The surface of the bacterial septation protein SpoVG covered by this antibody Fv centred on a charged loop and the adjoining strand, which carried lysine and tyrosine side chains. All structures and binding outcomes described here were predicted by computation, and none was measured in an assay.

Target sequence: MRPKAKKQQQNQERKEVSKMFEVSRIHRIEGNDTLKAFVDIKVADCVLIKGLRVMATKDDTLFVAMPSQKAEDGKYYPTVKPLSKEANQELQDAVLAAYNE

Starting design: VH: QVQLVQSGAEVKKPGSSVKVSCKASGGTLRSRIIHWVRQAPGQGLEWMGEINSENGHIDYNQRFKGRVTITADESTSTAYMELSSLRSEDTAVYYCARLYNDPTAQYLDIWGQGTLVTVSS VL: DIVMTQTPLSLSVTPGQPASISCRSSQSHLDSNGDSYNHWYLQKPGQSPQLLIYEWFNRASGVPDRFSGSGSGTDFTLKISRVEAEDVGVYYCMQSGPGFSTFGQGTKLEIK

Here is the predicted structure of the unmutated complex.
């Protein structure tokens, strides 16, 4: 019989649960009406995505645009896509909260 | 503020052709991509094709099978749509629309006023 | 050859009540990044179409927050939380990607 000391959850000093999306860097742009910042994010502490943009609409509403590439037709297509409305909202909220700090 | 101004209404006979113009005015277009969309009386919107006048790329709706020709003249900031071998079914309002297109988004944001083309004997 | 099917084709709504319009694509059409773009337009009587919702649930500038878009894959929905008299017109869904654009057949919204 091996009455080992139970591995209790004595590591109560665990870090706070990480959010799905965390901002790792913000590069703010001054003097531009539409482009406000470049942002890099970490996804699930596993993937770094670089080159998100904080943008302003004509009504000065802020939003986050995904990285994109210009295709041969001259149109821009995103290289990163949130897979649900909820995921997109969580991403938008995380980036904009960090931008407004 | 940029506007798209189209040529006036036309009455055409079956078998002829029509060429509708769409001129950008009142500012600089950031995107040089123009779409053409038509609407028959009491019907919905039907996409005809698009042109990127900056690089010459053109896409057509295959339902028109080579009856439609889309062109652009950069010197006048004008796009054209020509529809040949007209039939009475081609009676419609023809719209041009600008694609807003930058690294963050693309969508049709500016529409012309429409051009009524009537095909009758 | 994508067909966009809207339901209902006609909608009569009491002012202040919600409205919902569905759009279904006959097949998933992928852009270069594995998805298509979905948009919603309103054509008010006697006017050219105007943008309501573009890409991934985004309201166009000046569109009230009572309008919302949702959906993924082949199924898309436009919701109006409280219909107002100015919302009368024909609503079109649109799907686009490299080399194509397709409109739904339209949903006429009227005030009851």
């Amino acid at each position: 019989m091996r009455p080992k000391a139970k591995k209790q959850q004595q590591n109560q000093e665990r870090k706070e649960v990480s959010k799905m999306f965390e901002v790792s860097r913000i590069h703010r742009i001054e003097g531009n009406d539409t482009l406000k910042a470049f942002v890099d994010i970490k996804v699930a502490d596993c993937v770094l995505i670089k080159g998100l943009r904080v943008m302003a609409t004509k009504d000065d509403t802020l939003f986050v645009a995904m990285p994109s590439q210009k295709a041969e037709d001259g149109k821009y297509y995103p290289t990163v896509k949130p897979l649900s409305k909820e995921a997109n909202q969580e991403l938008q909220d995380a980036v904009l909260a960090a931008y407004n700090e | 503020q940029v506007q798209l101004v189209q040529s006036g209404a036309e009455v055409k006979k079956p078998g002829s052709s029509v060429k509708v113009s769409c001129k950008a005015s009142g500012g600089t277009l950031r995107s040089r991509i123009i779409h053409w969309v038509r609407q028959a009386p009491g019907q919905g919107l039907e996409w005809m094709g698009e042109i990127n006048s900056e690089n010459g790329h053109i896409d057509y709706n295959q339902r028109f099978k080579g009856r439609v020709t889309i062109t652009a003249d950069e010197s006048t900031s004008t796009a054209y749509m020509e529809l040949s071998s007209l039939r009475s079914e081609d009676t419609a309002v023809y719209y041009c629309a600008r694609l807003y297109n930058d690294p963050t988004a693309q969508y049709l944001d500016i529409w012309g006023q429409g051009t009524l083309v009537t095909v009758s004997s | 050859d994508i067909v966009m099917t809207q339901t209902p084709l006609s909608l009569s709504v009491t002012p202040g009540q919600p409205a919902s319009i569905s759009c279904r694509s006959s097949q998933s059409h992928l852009d270069s990044n594995g998805d298509s773009y979905n948009h919603w337009y309103l054509q008010k009587p006697g006017q050219s179409p105007q943008l309501l919702i573009y890409e991934w649930f985004n309201r166009a500038s000046g569109v009230p927050d009572r309008f919302s878009g949702s959906g993924s894959g082949t199924d898309f929905t436009l919701k109006i939380s409280r219909v107002e008299a100015e919302d009368v017109g024909v609503y079109y869904c649109m799907q686009s990607g490299p080399g194509f654009s397709t409109f739904g057949q339209g949903t006429k919204l009227e005030i009851k």

Residues were numbered sequentially along each chain, not by an antibody scheme. Initially, the heavy chain gathered mainly around target Glu72 to Tyr76, while the light chain met target Tyr77, Pro78, Lys81 and Lys85. Each variant was made from, and compared with, the best design so far, termed the baseline.

## Light-chain Phe57Trp

Light-chain Phe57, in CDR-L2, rested against target Lys85. Its replacement by tryptophan was expected to enhance affinity greatly, and the variant became the baseline. The indole reached target Ser84, Lys85 and Asn88, and the backbone of light-chain Ser36 gained a hydrogen bond to target Lys81. The larger ring probably covered the start of the target helix more fully.

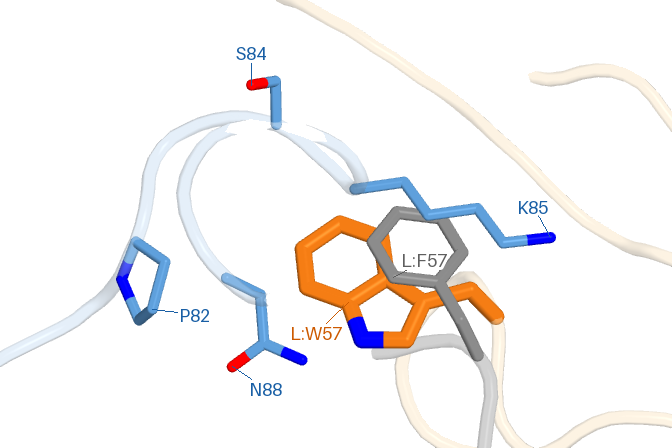
Light-chain Phe57Trp, with the old side chain in gray, the new one in orange, and target Pro82, Ser84, Lys85 and Asn88 in blue. The close-ups each come from a single predicted structure, whose polar contacts are dashed; the description keeps to bonds found in a majority of the models.

## Light-chain Tyr37Asn

In CDR-L1, light-chain Tyr37 lay against target Tyr77 and Pro78 and hydrogen-bonded to the backbone of target Tyr76. The asparagine variant was predicted to bind more tightly and was carried forward. Its amide bonded to target Lys81, and heavy-chain Gln106 gained packing against target Tyr76, although packing around target Lys75 thinned. A polar partner for the lysine may have outweighed the lost aromatic contacts.

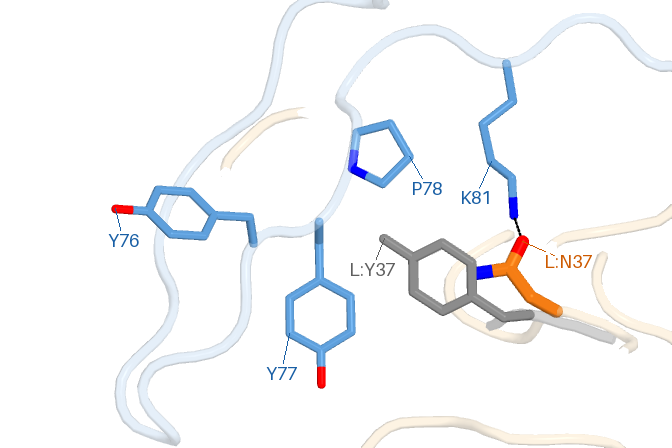
Light-chain Tyr37Asn beside target Tyr76, Tyr77, Pro78 and Lys81.

## Heavy-chain Leu99Asp

Heavy-chain Leu99, in CDR-H3, packed against target Lys75. Aspartate here was expected to reduce affinity, so leucine stayed. Despite its opposite charge, the new residue only grazed the lysine, suggesting that this position served to support the lysine's hydrocarbon stem.

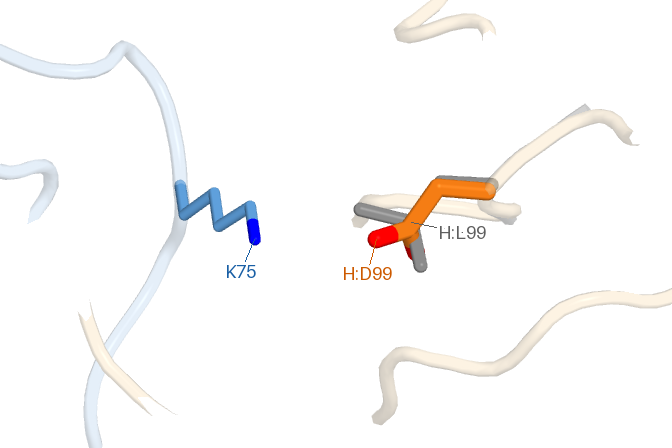
Heavy-chain Leu99Asp beside target Lys75.

## Light-chain Ser36Pro

The backbone of light-chain Ser36 hydrogen-bonded to target Lys81. With proline in its place, the design was predicted to bind more weakly and was set aside. That bond disappeared, as did those from light-chain Gly34 and Asn37 to the same lysine and the contact of light-chain Asp35 with target Tyr77. Proline's constrained backbone probably reshaped this stretch of CDR-L1.

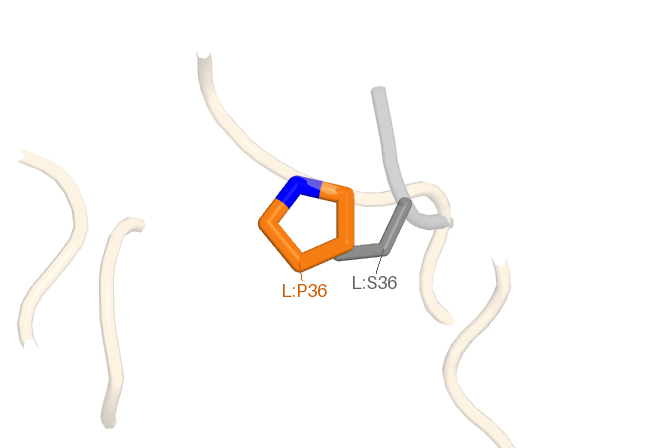
Light-chain Ser36Pro, with no target residue near enough to be drawn.

## Light-chain Gly97Glu

Light-chain Gly97, in CDR-L3, only brushed target Lys75 and Tyr77. Introducing glutamate left predicted affinity essentially unchanged, and the baseline stood. The added carboxylate found no lasting partner on the target, which probably explained its lack of effect.

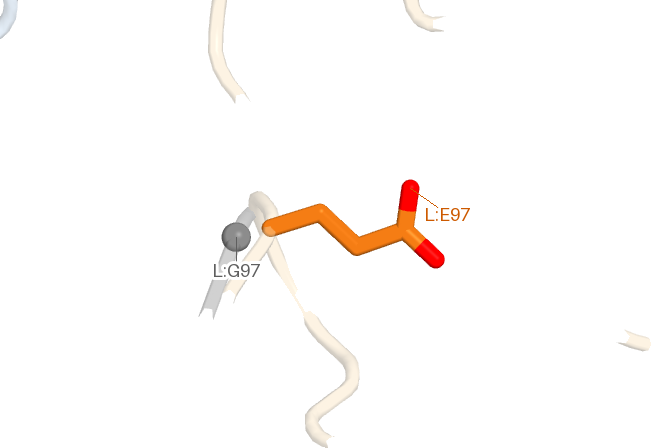
Light-chain Gly97Glu, with no target residue within drawing range.

## Heavy-chain Asn55Thr

In CDR-H2, heavy-chain Asn55 hydrogen-bonded to the backbone of target Glu72. The threonine variant was predicted to bind about as tightly and was not adopted. It made only glancing contact with target Glu72, Asp73 and Gly74, so the original bond appeared to contribute little.

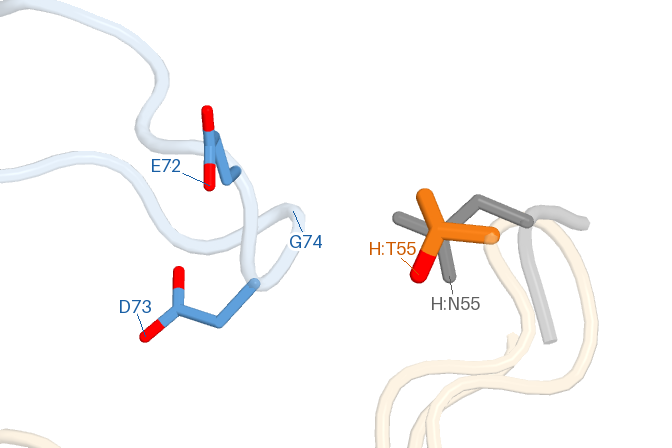
Heavy-chain Asn55Thr beside target Glu72, Asp73 and Gly74.

## Heavy-chain Leu99Pro

Proline next replaced heavy-chain Leu99, the packing partner of target Lys75. This change was expected to reduce affinity sharply and was discarded. The antibody could not be placed reliably on the target, leaving no contacts to interpret. Proline may have distorted the base of CDR-H3.

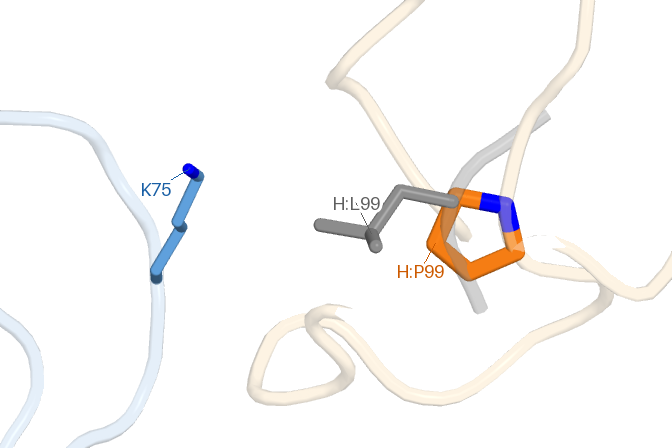
Heavy-chain Leu99Pro, superimposed on the earlier design's pose, with target Lys75.

## Heavy-chain Asp102Leu

Heavy-chain Asp102 had only marginal contact with target Tyr76. Weaker binding was predicted with leucine, and aspartate was retained. Leucine touched the tyrosine just as lightly, so the contacts did not explain the result.

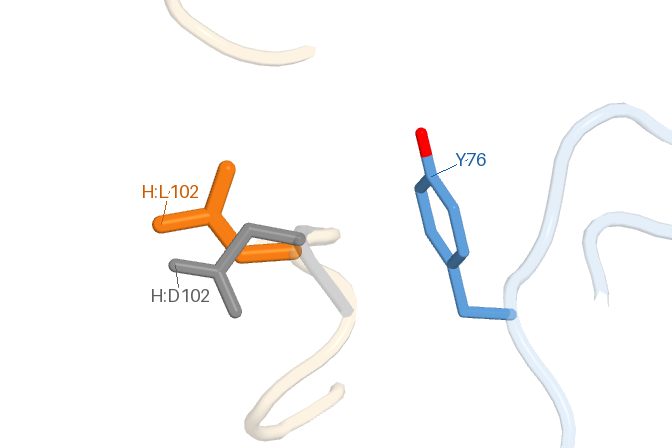
Heavy-chain Asp102Leu beside target Tyr76.

## Light-chain Trp57Phe

Light-chain Trp57, spanning target Ser84, Lys85 and Asn88, was returned to phenylalanine. The variant was predicted to bind much more weakly, and tryptophan remained. The smaller ring still met target Lys85 and Asn88 but missed Ser84, supporting the inference that broad coverage of this patch mattered.

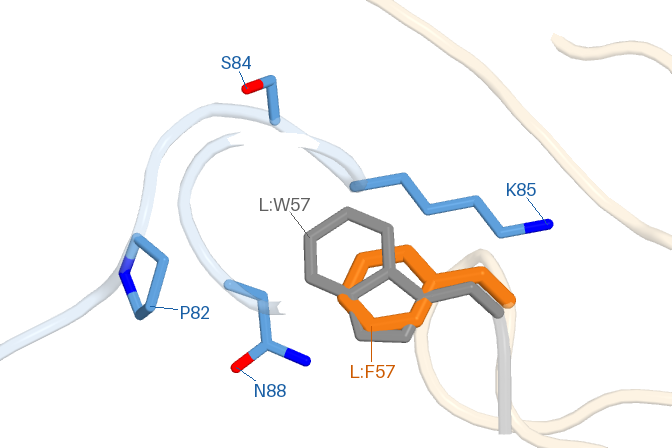
Light-chain Trp57Phe beside target Pro82, Ser84, Lys85 and Asn88.

## Heavy-chain Asn101Glu

Heavy-chain Asn101 hydrogen-bonded to the target backbone at Gly74 and Tyr76. Glutamate was expected to reduce affinity substantially and was not kept. Both bonds vanished, and heavy-chain Gln106 lost its packing against target Tyr76. An amide can both donate and accept hydrogen bonds, whereas a carboxylate only accepts, which probably suited this strand poorly.

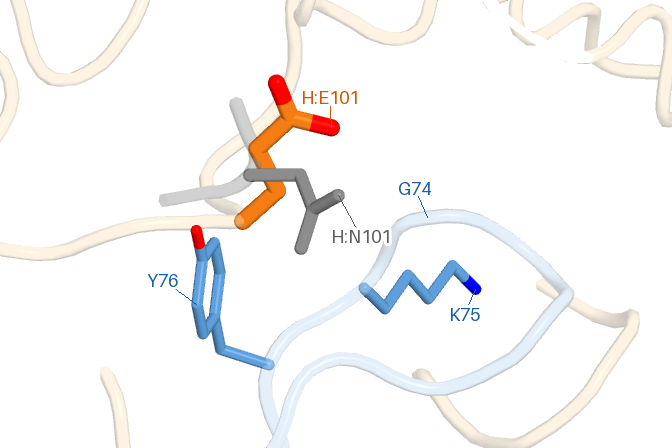
Heavy-chain Asn101Glu beside target Gly74, Lys75 and Tyr76.

## Heavy-chain Asn101Gly

Glycine removed the side chain through which heavy-chain Asn101 bonded to target Gly74 and Tyr76. Much weaker binding was again predicted, and the baseline held. The position made no persistent target contact, although heavy-chain Gln106 now leaned on target Lys75. Losing the amide thus seemed costly even without an added charge.

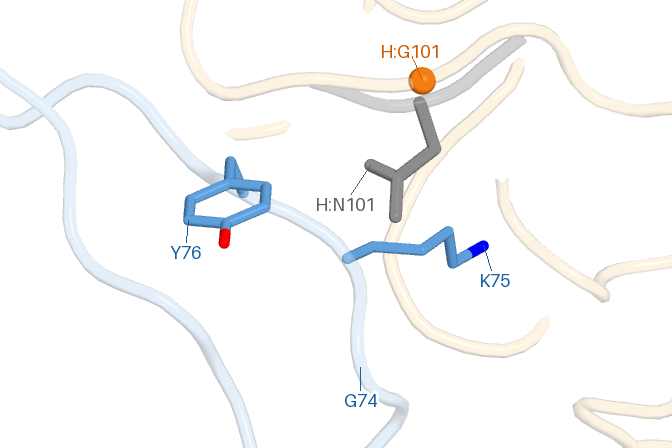
Heavy-chain Asn101Gly beside target Gly74, Lys75 and Tyr76.

## Heavy-chain Pro103Thr

Heavy-chain Pro103 sat against target Tyr76, and its backbone hydrogen-bonded to target Arg53 and Ser68. The change to threonine was expected to enhance affinity and entered the baseline. Threonine preserved these contacts and added a side-chain hydrogen bond to target Arg53, while heavy-chain Gln106 lost packing against target Tyr76. The new hydroxyl was the likely source of the gain.

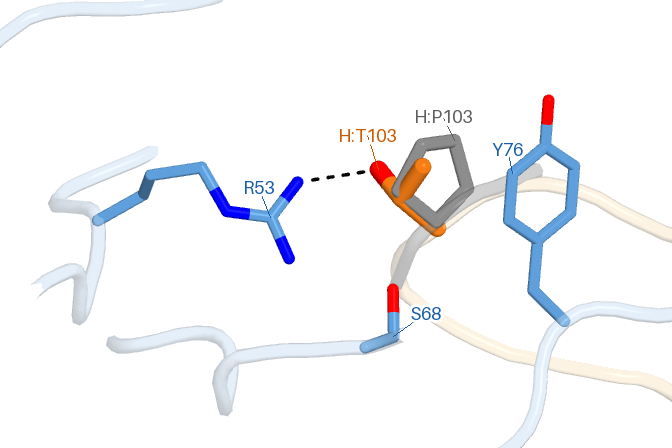
Heavy-chain Pro103Thr beside target Arg53, Ser68 and Tyr76.

## Heavy-chain Leu99Val

Heavy-chain Leu99, still against target Lys75, was shortened to valine. This variant was predicted to bind far more weakly and was dropped. The lysine contact disappeared and the antibody shifted, exchanging hydrogen bonds with target Ser68, Gly74 and Tyr76 for contacts with target Thr34, Thr57 and Lys70. Alongside aspartate and proline, valine suggested that leucine's reach and shape mattered beyond its hydrophobicity.

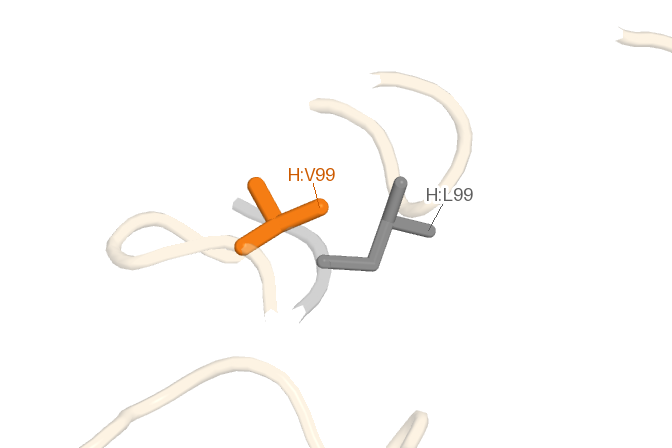
Heavy-chain Leu99Val, with the old binder superimposed on the new pose and no target residue near enough to be drawn.

## Light-chain Trp57Ser

Serine replaced the light-chain Trp57 ring that covered target Ser84, Lys85 and Asn88. A large reduction in affinity was expected, so the baseline was kept. Serine had no stable hold on the target, and light-chain Ser36 and Asn37 lost their bonds to target Lys81. The indole may therefore also have helped position neighbouring CDR-L1.

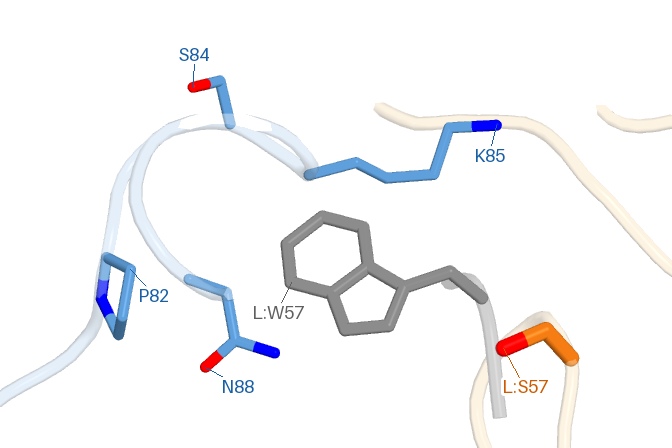
Light-chain Trp57Ser beside target Pro82, Ser84, Lys85 and Asn88.

## Heavy-chain Asp102Glu

Heavy-chain Asp102, which skimmed target Tyr76, was lengthened to glutamate. The resulting design was predicted to bind much more weakly and was not retained. The glutamate's backbone bonded to target Arg53, while heavy-chain Thr103 lost its bonds to target Arg53 and Ser68, and new packing arose on target Phe63 and Tyr76. Since leucine had also fared poorly, the short aspartate may have maintained the loop's shape.

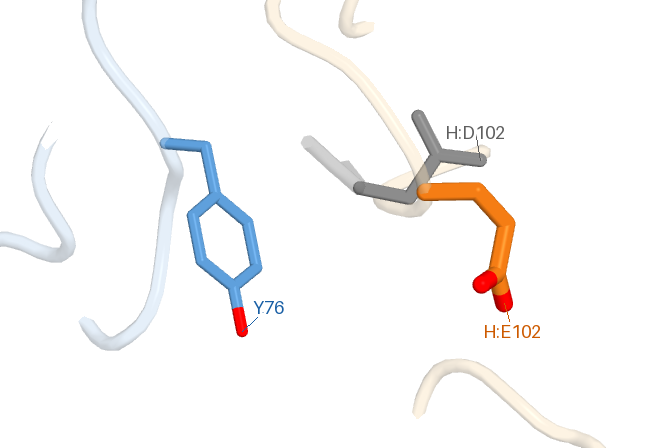
Heavy-chain Asp102Glu beside target Tyr76.

## Heavy-chain Asn101Met

In this baseline, heavy-chain Asn101 touched target Lys75 besides bonding to the flanking backbone. Methionine was expected to reduce affinity markedly, and asparagine stayed. It packed against target Gly74 and Lys75 but made neither hydrogen bond. Nonpolar contact apparently could not substitute for the amide.

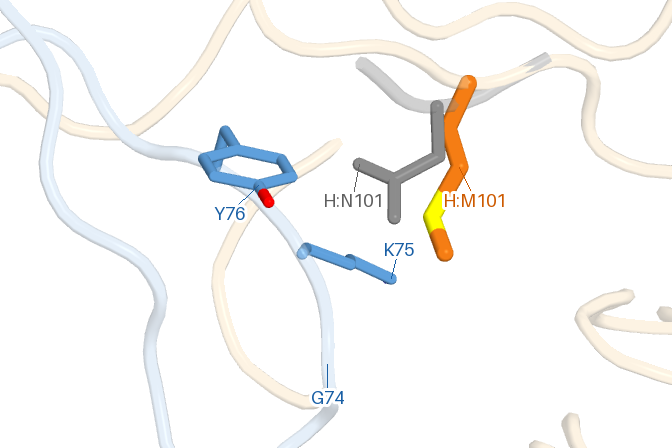
Heavy-chain Asn101Met beside target Gly74, Lys75 and Tyr76.

## Heavy-chain Asn52Arg

Heavy-chain Asn52, in CDR-H2, hydrogen-bonded to the backbone of target Asp73. The arginine variant was predicted to bind far more weakly and was rejected. Arginine bonded to the backbone of target Gly74 but approached the positive charge of target Lys70, and heavy-chain Asn55 and Asn101 lost their bonds to target Glu72 and Gly74, respectively. Repulsion and bulk probably both contributed.

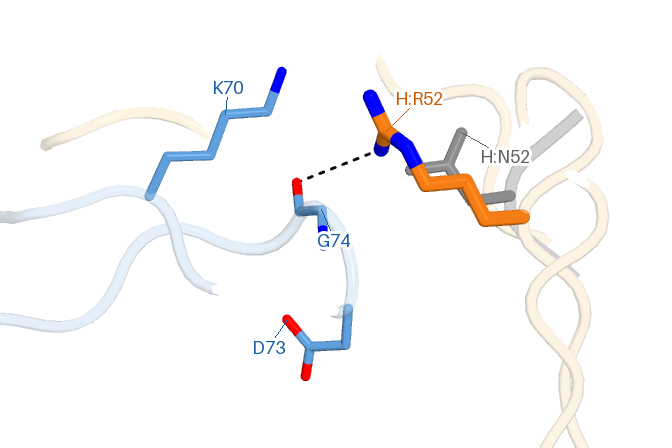
Heavy-chain Asn52Arg beside target Lys70, Asp73 and Gly74.

## The resulting design and the target's preferences

The best design combined light-chain Phe57Trp and Tyr37Asn with heavy-chain Pro103Thr, and was predicted to bind far more tightly than the starting antibody, through a confidently modelled interface.

Final design: VH: QVQLVQSGAEVKKPGSSVKVSCKASGGTLRSRIIHWVRQAPGQGLEWMGEINSENGHIDYNQRFKGRVTITADESTSTAYMELSSLRSEDTAVYYCARLYNDTTAQYLDIWGQGTLVTVSS VL: DIVMTQTPLSLSVTPGQPASISCRSSQSHLDSNGDSNNHWYLQKPGQSPQLLIYEWWNRASGVPDRFSGSGSGTDFTLKISRVEAEDVGVYYCMQSGPGFSTFGQGTKLEIK

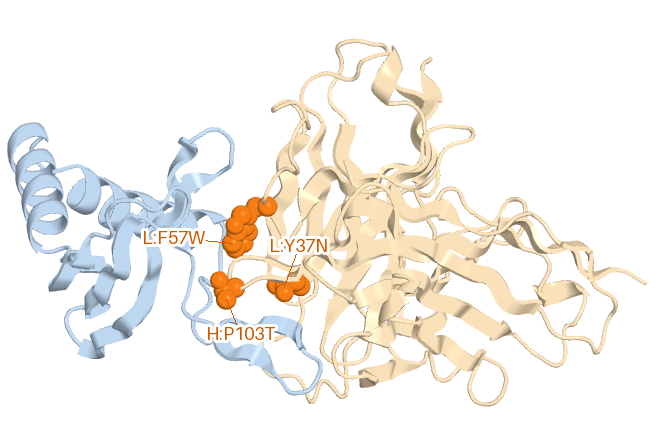
The whole final complex, with the target in pale blue, the binder in pale orange and the side chains that differ from the start as orange spheres.

On the light chain, the predictions favored a broad aromatic ring at position 57, with tryptophan covering target Ser84, Lys85 and Asn88. They also favored asparagine at position 37, within a CDR-L1 whose backbone could join it in bonding to target Lys81.

On the heavy chain, they favored leucine at position 99 against target Lys75, short amides at positions 52 and 101 to meet the target backbone, threonine at position 103 for target Arg53, and aspartate at position 102 despite its scant contact. The salt bridge between heavy-chain Glu50 and target Lys75 appeared in both the starting and final designs, but its contribution was untested. Heavy-chain position 55 and light-chain position 97 each tolerated the one change tried.

The predictions argued against smaller residues at light-chain position 57, proline at light-chain position 36 or heavy-chain position 99, a bulky positive residue near target Lys70, and loss of the amide at heavy-chain position 101. Within CDR-H3, even the conservative heavy-chain changes Leu99Val and Asp102Glu were expected to reduce affinity greatly, suggesting that this surface required a close match in side-chain length as well as chemistry.